# Side-chain edits in a minibinder against a mycobacterial HIT domain-containing protein

A phenylalanine on one of the target's helices marks this site, offering a hydrophobic surface amid charged side chains and loop backbone. The target is a HIT domain-containing protein from Mycobacteriaceae, and the binder is a helical minibinder of 63 residues.

Target sequence: MTHVWGQAGENVGGGLIRTEQRLTGCSTCGFTLWTPVAALSVSQAGLYDDARFPGRLIVSLNEHVEHFDQADPHLLASFMSDLQEASLVLRKMANVERVNIAMLGNKEPHLHAHVIPRRVEDDNYGLSPWENAAPHSRLTSADQTIFVDLLKHGFAEVGRSTQAITS

Starting binder sequence: PPRLSEEALLALLAEYRERRAAAGDGDREQLDQEYVAILVQLGRVRRRAADRRDRRTGRPRRR

Folding the sequences together gives this model.
Amino acid sequence: MTHVWGQAGENVGGGLIRTEQRLTGCSTCGFTLWTPVAALSVSQAGLYDDARFPGRLIVSLNEHVEHFDQADPHLLASFMSDLQEASLVLRKMANVERVNIAMLGNKEPHLHAHVIPRRVEDDNYGLSPWENAAPHSRLTSADQTIFVDLLKHGFAEVGRSTQAITS
Amino acid sequence: PPRLSEEALLALLAEYRERRAAAGDGDREQLDQEYVAILVQLGRVRRRAADRRDRRTGRPRRR
Repeated sequence: MTHVWGQAGENVGGGLIRTEQRLTGCSTCGFTLWTPVAALSVSQAGLYDDARFPGRLIVSLNEHVEHFDQADPHLLASFMSDLQEASLVLRKMANVERVNIAMLGNKEPHLHAHVIPRRVEDDNYGLSPWENAAPHSRLTSADQTIFVDLLKHGFAEVGRSTQAITS
Repeated sequence: PPRLSEEALLALLAEYRERRAAAGDGDREQLDQEYVAILVQLGRVRRRAADRRDRRTGRPRRR
């Protein structure tokens, strides 16, 4: 799924010929975001190709840490702040009522979180994202373009607000 | 909001893509939010259609 989106970035001929995942990849394990939308304090956020929850993100720690309990506490605090920022970006997106955050790692041994927008219109809204979920489906290339632009704008806006508060 | 067919929702998405290409930066965000709302409706319509097909075949599904 993700390899198709990241590797097919050059199939758009109209001016969105960008493979954002080339910005960084983990030198230790090769973990790479296929559709990056923001660089955060200690992580990167990317669009996850899941049309069931449009706008779903992966937020991946820059440093290679496999297990949550192995990360330096100051690094984790910064990572949690990055996740808070990503959650706010999704909460501003149309019809998003809640944001779910999950760190799994069973297949990708590099610390990352799924940040999942939840809408009351979802048939499984009252359940976790994985219970009674529709079959996985991909965003079209056109849909990806719109979400990437919307997310980049959202992260830029929230980043300015966060910087103003902390300075 | 009215229940629209999959075909009607796809037509709306195509229309919004064209309006977006012509829009200035200030208007683009509002169009993108409207686009997302329609995309959510489309997902709902497609899931309901898949559930009807599964009930007809008797195939168990994760919900």

All structures here are predicted, and every binding outcome is computed from them rather than measured.

In the starting model, the binder's second helix lays V36 and L39 against that phenylalanine, target F147. From the same helix, Q33 hydrogen-bonds to the backbone of target A94, Y35 hydrogen-bonds to target D143, and R47 forms a salt bridge with target D123. The first helix contributes R17 and R20, which pair with target D143 and D149 respectively. Each step is made on, and compared with, the best design so far, called the parent.

## Step 1: R47V

R47V is predicted to impair binding. The parent's arginine reaches from the second helix to target D123, and a short, uncharged valine cannot make that salt bridge. Its loss is a plausible cause, although the variant cannot be placed reliably on the target. R47 stays.

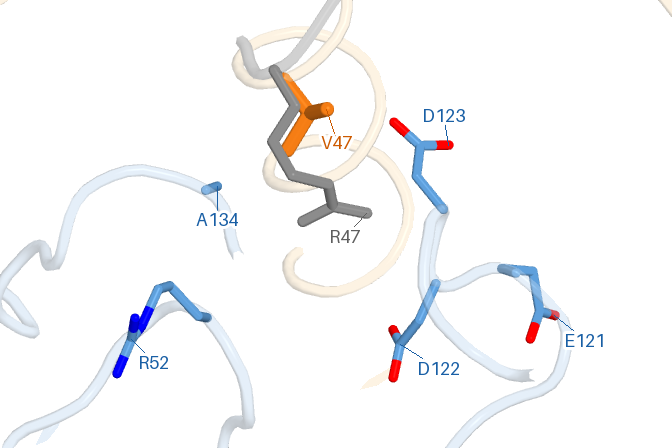
R47V laid onto the parent's pose near target E121, D122 and D123, with the old side chain gray, the new one orange and target residues blue. Throughout, dashed lines are the polar contacts of just the one model drawn; the text follows the consensus of the predictions, so the two can differ.

## Step 2: D32W/Q33L

With D32W/Q33L, predicted binding is about unchanged. In the parent, D32 rests against target I146 and L150, while Q33 contacts target M93 and A94. The variant docks differently: W32 hydrogen-bonds to the backbone of target A51 and lies against target R52 and E121, and L33 finds no consistent partner. The tie therefore says little about how either residue suits the original pose, and neither is kept.

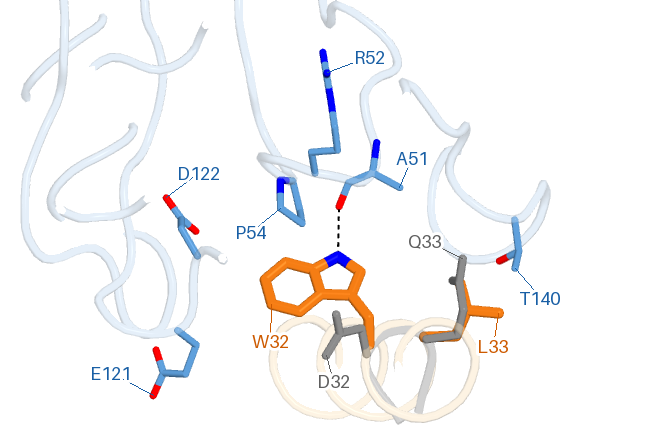
D32W/Q33L, with the old binder laid onto the new pose near target A51, R52 and E121.

## Step 3: A37K

A37K is predicted to improve binding and is carried forward. Alanine at this second-helix position only grazes target A94 and N95, whereas lysine settles against A94. The lysine's long aliphatic stem probably adds useful packing, even though binder D32 loses its contact with target L150.

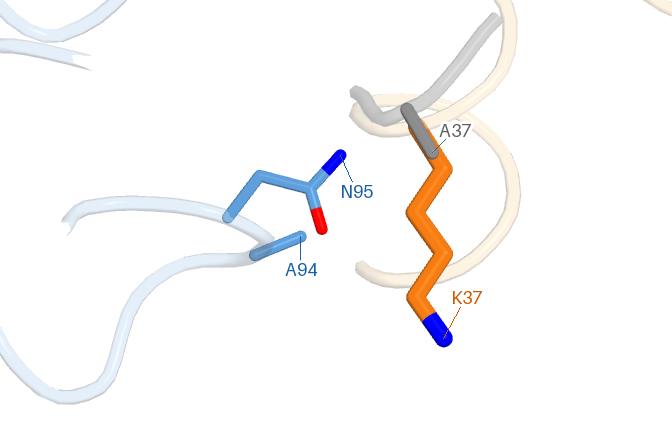
A37K beside target A94 and N95.

## Step 4: R47Y/R48F

The paired edit R47Y/R48F is predicted to impair binding. Parent R47 pairs with target D123 and touches target A134, while R48 has no lasting contact. The variant's pose is too uncertain to describe. Removing the charge at position 47 would fit step 1, but the effect of R48F cannot be separated, and the parent keeps both arginines.

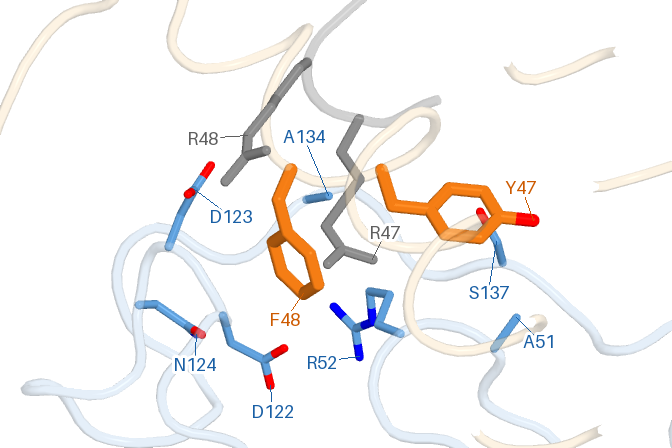
R47Y/R48F near target R52, D122, D123 and A134.

## Step 5: Y35R

Y35R is predicted to impair binding, so the tyrosine stays. Its ring lies against target D143 and I146, and it hydrogen-bonds to D143. With arginine the binder adopts another pose, in which R35 forms salt bridges with target E121 and D122 and bonds to the backbone of target R52, but also approaches the positive charge of target R119. These new interactions apparently do not make up for the tyrosine's fit on the target helix.

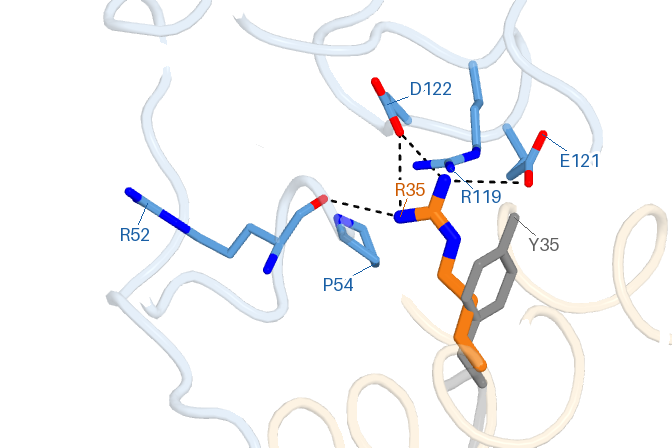
Y35R, with the old binder laid onto the new pose near target R52, R119, E121 and D122.

## Step 6: D32S

D32S is predicted to improve binding, and this variant becomes the parent. The aspartate touches target I146, and the serine touches target L150 instead. Elsewhere, binder R20 gains packing against target D149 and binder R47 gains a hydrogen bond to the backbone of target E121, while binder R17 loses its salt bridge to target D143. A small, neutral residue may sit more easily than a carboxylate beside these hydrophobic side chains.

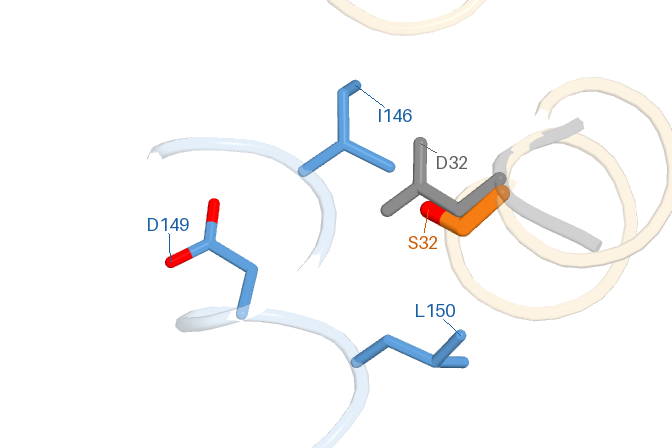
D32S beside target I146, D149 and L150.

## Step 7: R44V

Farther along the second helix, R44V is predicted to improve binding and is kept. Arginine and valine both rest against target E121, so the contacts do not explain the gain. The arginine makes no salt bridge with that glutamate in the model, so no ion pair is given up.

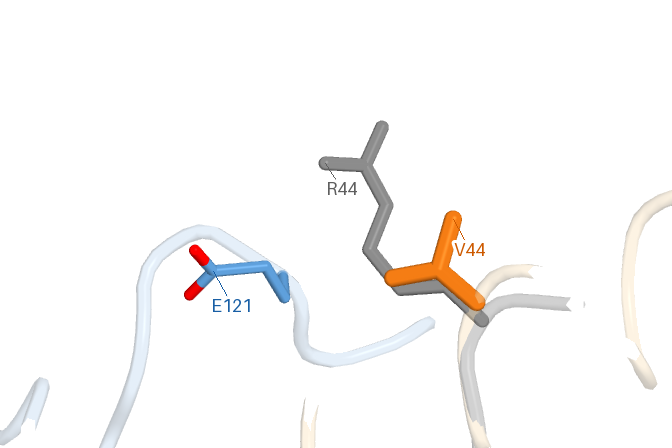
R44V next to target E121.

## Step 8: R20Y

On the first helix, R20Y is predicted to impair binding. Tyrosine preserves the packing against target I146 and D149, but a hydrogen bond replaces the salt bridge to D149. Binder R63 also picks up a contact with target N132. The ring may suit this spot too poorly to repay the lost charge pair, and the edit is dropped.

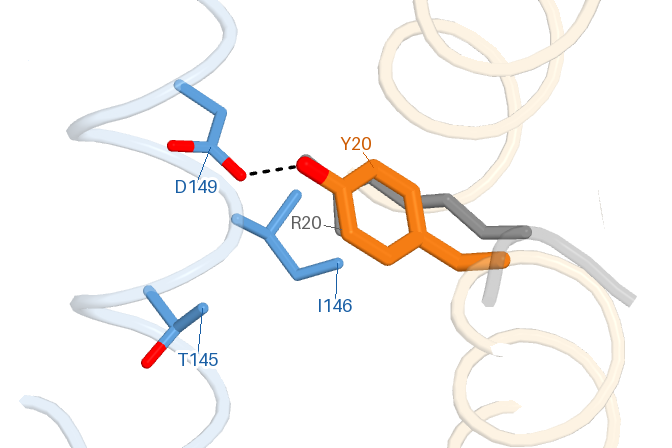
R20Y beside target T145, I146 and D149.

## Step 9: R20F/R47Y

Together, R20F/R47Y are predicted to impair binding severely. F20 still lies against target I146 and D149, without the salt bridge. Y47 touches target D123 and A134, but loses the arginine's salt bridge to D123 and its hydrogen bond to the backbone of target E121. The pose shifts, and binder R17 pairs with target D143 again. Neither edit can be blamed alone, though the result agrees with the earlier replacements of R47. The parent stands.

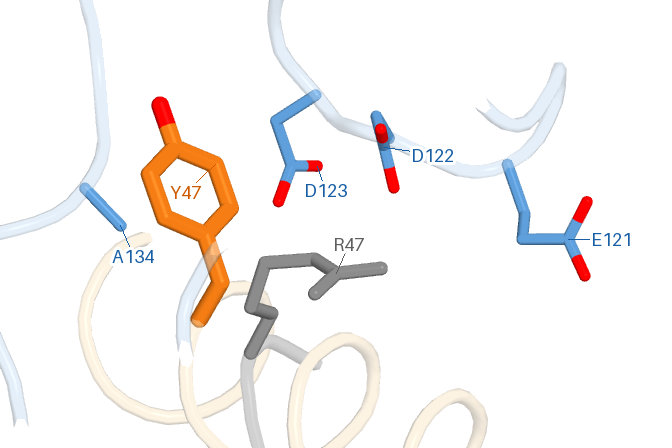
The R47Y edit near target E121, D123 and A134.

## Step 10: Q33I/V40W

Q33I/V40W is predicted to impair binding greatly and is not kept. In the parent, Q33 bonds to the backbone of target A94 and touches target L150, while V40 sits against target R119 and E121. No dependable pose emerges for the variant. Isoleucine has no side-chain hydrogen bond to offer and tryptophan may be too bulky, but this step cannot distinguish those explanations.

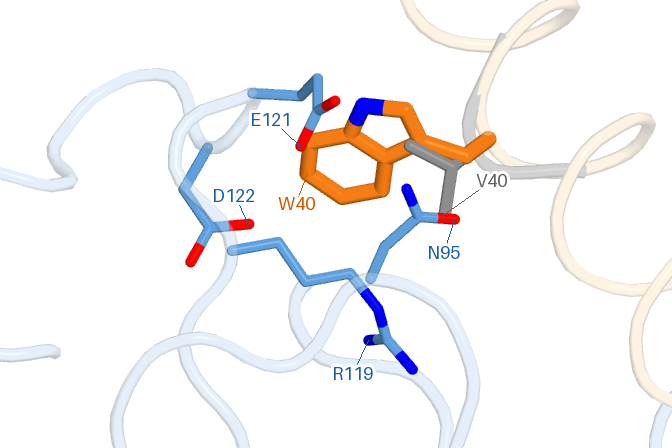
The V40W edit laid onto the parent's pose near target N95, R119 and E121.

## Step 11: Q33I

Q33I alone is also predicted to impair binding greatly. Isoleucine scarcely reaches target A94, the backbone hydrogen bond is gone, and neither I33 nor binder S32 now packs against target L150. This edit is thus enough for a large loss, which leaves the effect of V40W unknown. The glutamine stays, and it appears to hold this part of the helix against the target loop.

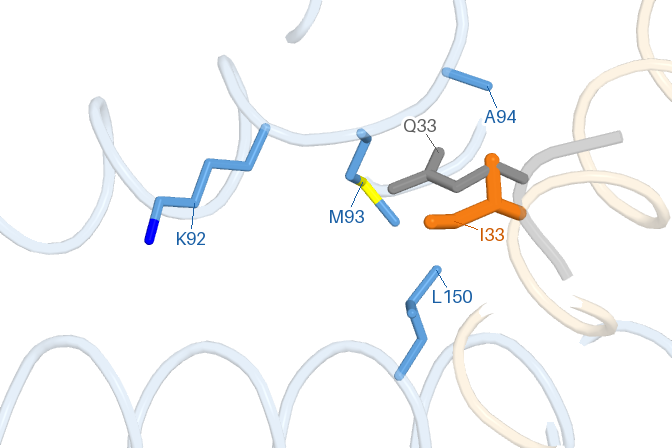
Q33I among target K92, M93, A94 and L150.

## Step 12: R20I/V40I

R20I/V40I is predicted to improve binding, and both edits pass into the parent. I20 keeps the contact with target I146 while giving up target D149, salt bridge included. I40, a methylene larger than valine, retains target R119 and E121 and also reaches target P54. Better aliphatic packing at either position could account for the gain, since neither edit is tested alone. The salt bridge at position 20 is dispensable, at least in this combination.

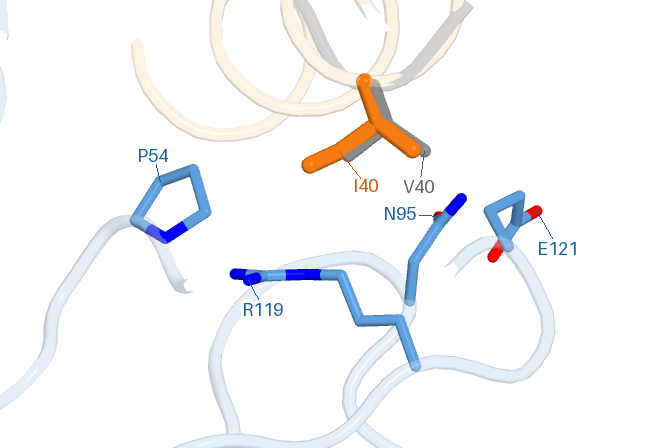
The V40I edit beside target P54, R119 and E121.

## Step 13: E29Y

E29Y is predicted to leave binding much as it is. The glutamate, early in the second helix, lies against target H153, and tyrosine keeps that contact while extending to target L150. The added contact brings no clear benefit, so E29 is retained.

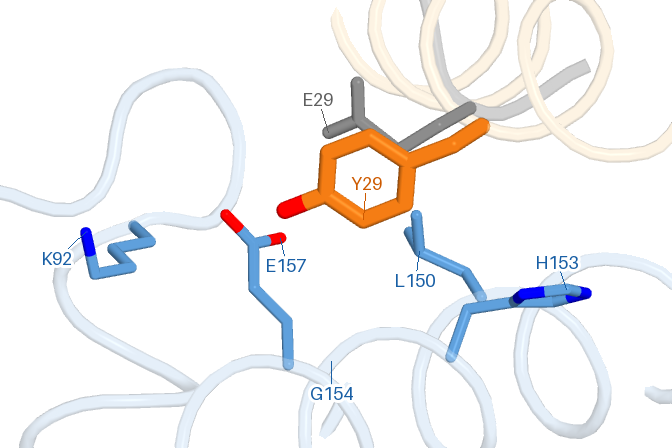
E29Y near target L150, H153 and E157.

## Step 14: Q33D

Q33D is predicted to impair binding sharply. In the current parent, Q33 hydrogen-bonds to the backbone of target K92 and A94 and nestles against target M93 and L150. Aspartate only brushes A94, and binder S32 loses target L150 as well. The side chain is probably too short, and its carboxylate cannot donate a hydrogen bond to a backbone carbonyl. The edit is discarded.

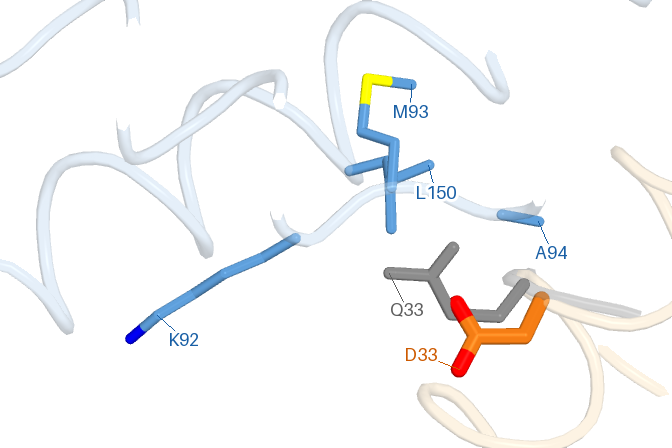
Q33D among target K92, M93, A94 and L150.

## Step 15: Q33E

Q33E is predicted to impair binding, though less than Q33D does. Glutamate has the reach of glutamine and keeps the backbone bond to target A94 and the packing against target L150, but it loses target K92 and M93. The comparison suggests that length supplies part of the fit and the neutral amide, with its hydrogen-bond donor, supplies the rest. Q33 remains.

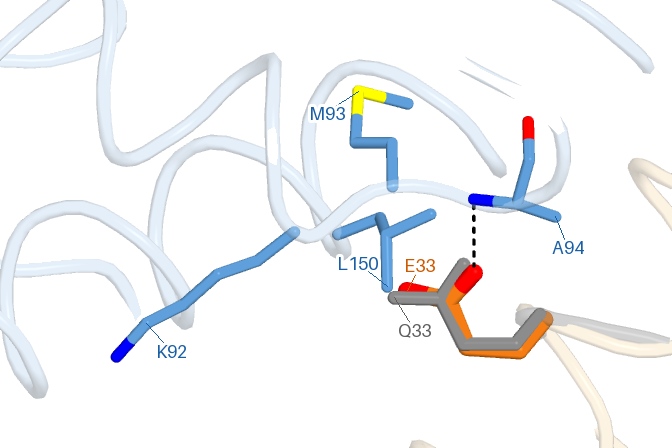
Q33E among target K92, M93, A94 and L150.

## Step 16: L39R

L39R is predicted to impair binding and is set aside. Leucine lies against target D143 and F147. Arginine gains a salt bridge to D143 but loses the phenylalanine, so hydrophobic cover for that ring seems to be worth more here than an added charge pair.

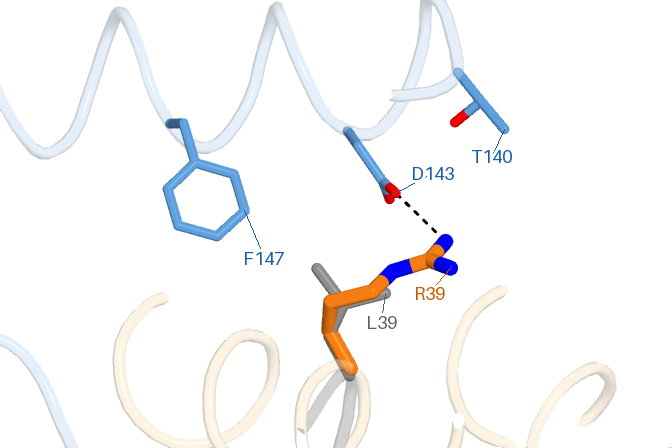
L39R beside target T140, D143 and F147.

## Step 17: R62F

R62F makes no appreciable difference to predicted binding. The arginine, in the binder's C-terminal loop, only skims target A133 and P135, and phenylalanine makes no persistent contact. This position probably lies too far from the core of the interface to matter much, and the parent is unchanged.

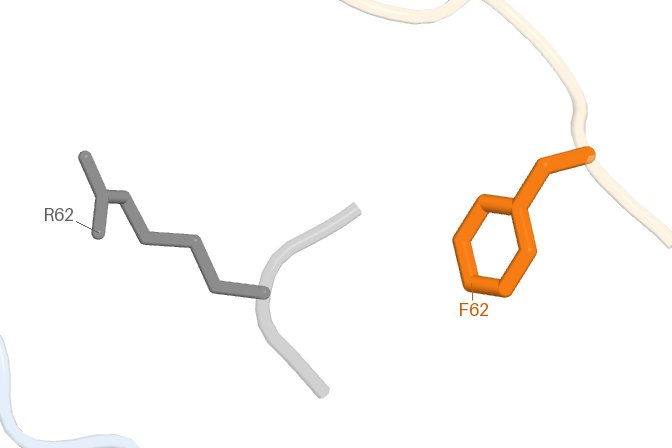
R62F, with the old binder laid onto the new pose and no target residue near enough to be drawn.

## The design with R20I/D32S/A37K/V40I/R44V

The best design of the series carries R20I/D32S/A37K/V40I/R44V. Together these edits are predicted to improve binding greatly over the start, and the interface is modelled with confidence.

Final binder sequence: PPRLSEEALLALLAEYRERIAAAGDGDREQLSQEYVKILIQLGVVRRRAADRRDRRTGRPRRR

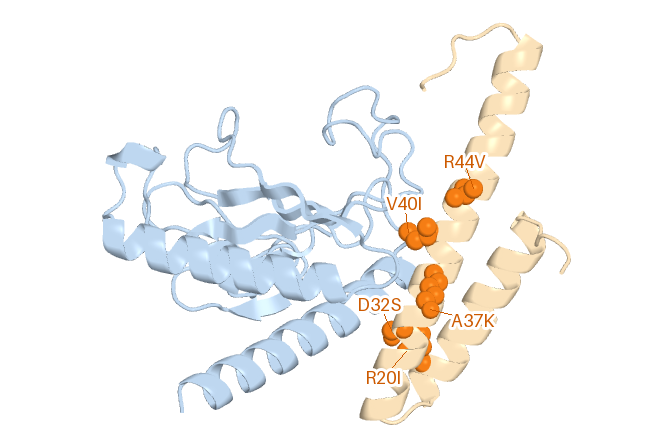
The whole final complex, with the target pale blue, the binder pale orange and the side chains that differ from the start as orange spheres.

## What this target wants from a binder

The predictions favor an interface carried by the binder's second helix, with well-placed polar residues around a hydrophobic middle. The clearest preference is for glutamine at 33, whose amide reaches the backbone of target K92 and A94. Tyrosine at 35 combines a hydrogen bond to target D143 with packing against target I146. Arginine at 47 pairs with target D123, and every variant that replaces it is predicted to bind less well.

Between them, the models favor aliphatic side chains: binder V36 (never varied) and L39 against target F147, I40 against target P54, R119 and E121, and V44 against target E121. They also prefer a small, neutral serine at 32 and a lysine at 37 long enough to reach target A94. On the first helix, isoleucine at 20 suits target I146, although its support comes only in combination with I40.

The predictions argue against isoleucine or an acidic residue at 33, arginine at 35 or 39, tyrosine at 20, and removing the arginine at 47. Aromatic rings at 29 and 62 add nothing evident. A new salt bridge is not enough by itself: at both 35 and 39, gaining one at the cost of existing packing is predicted to impair binding.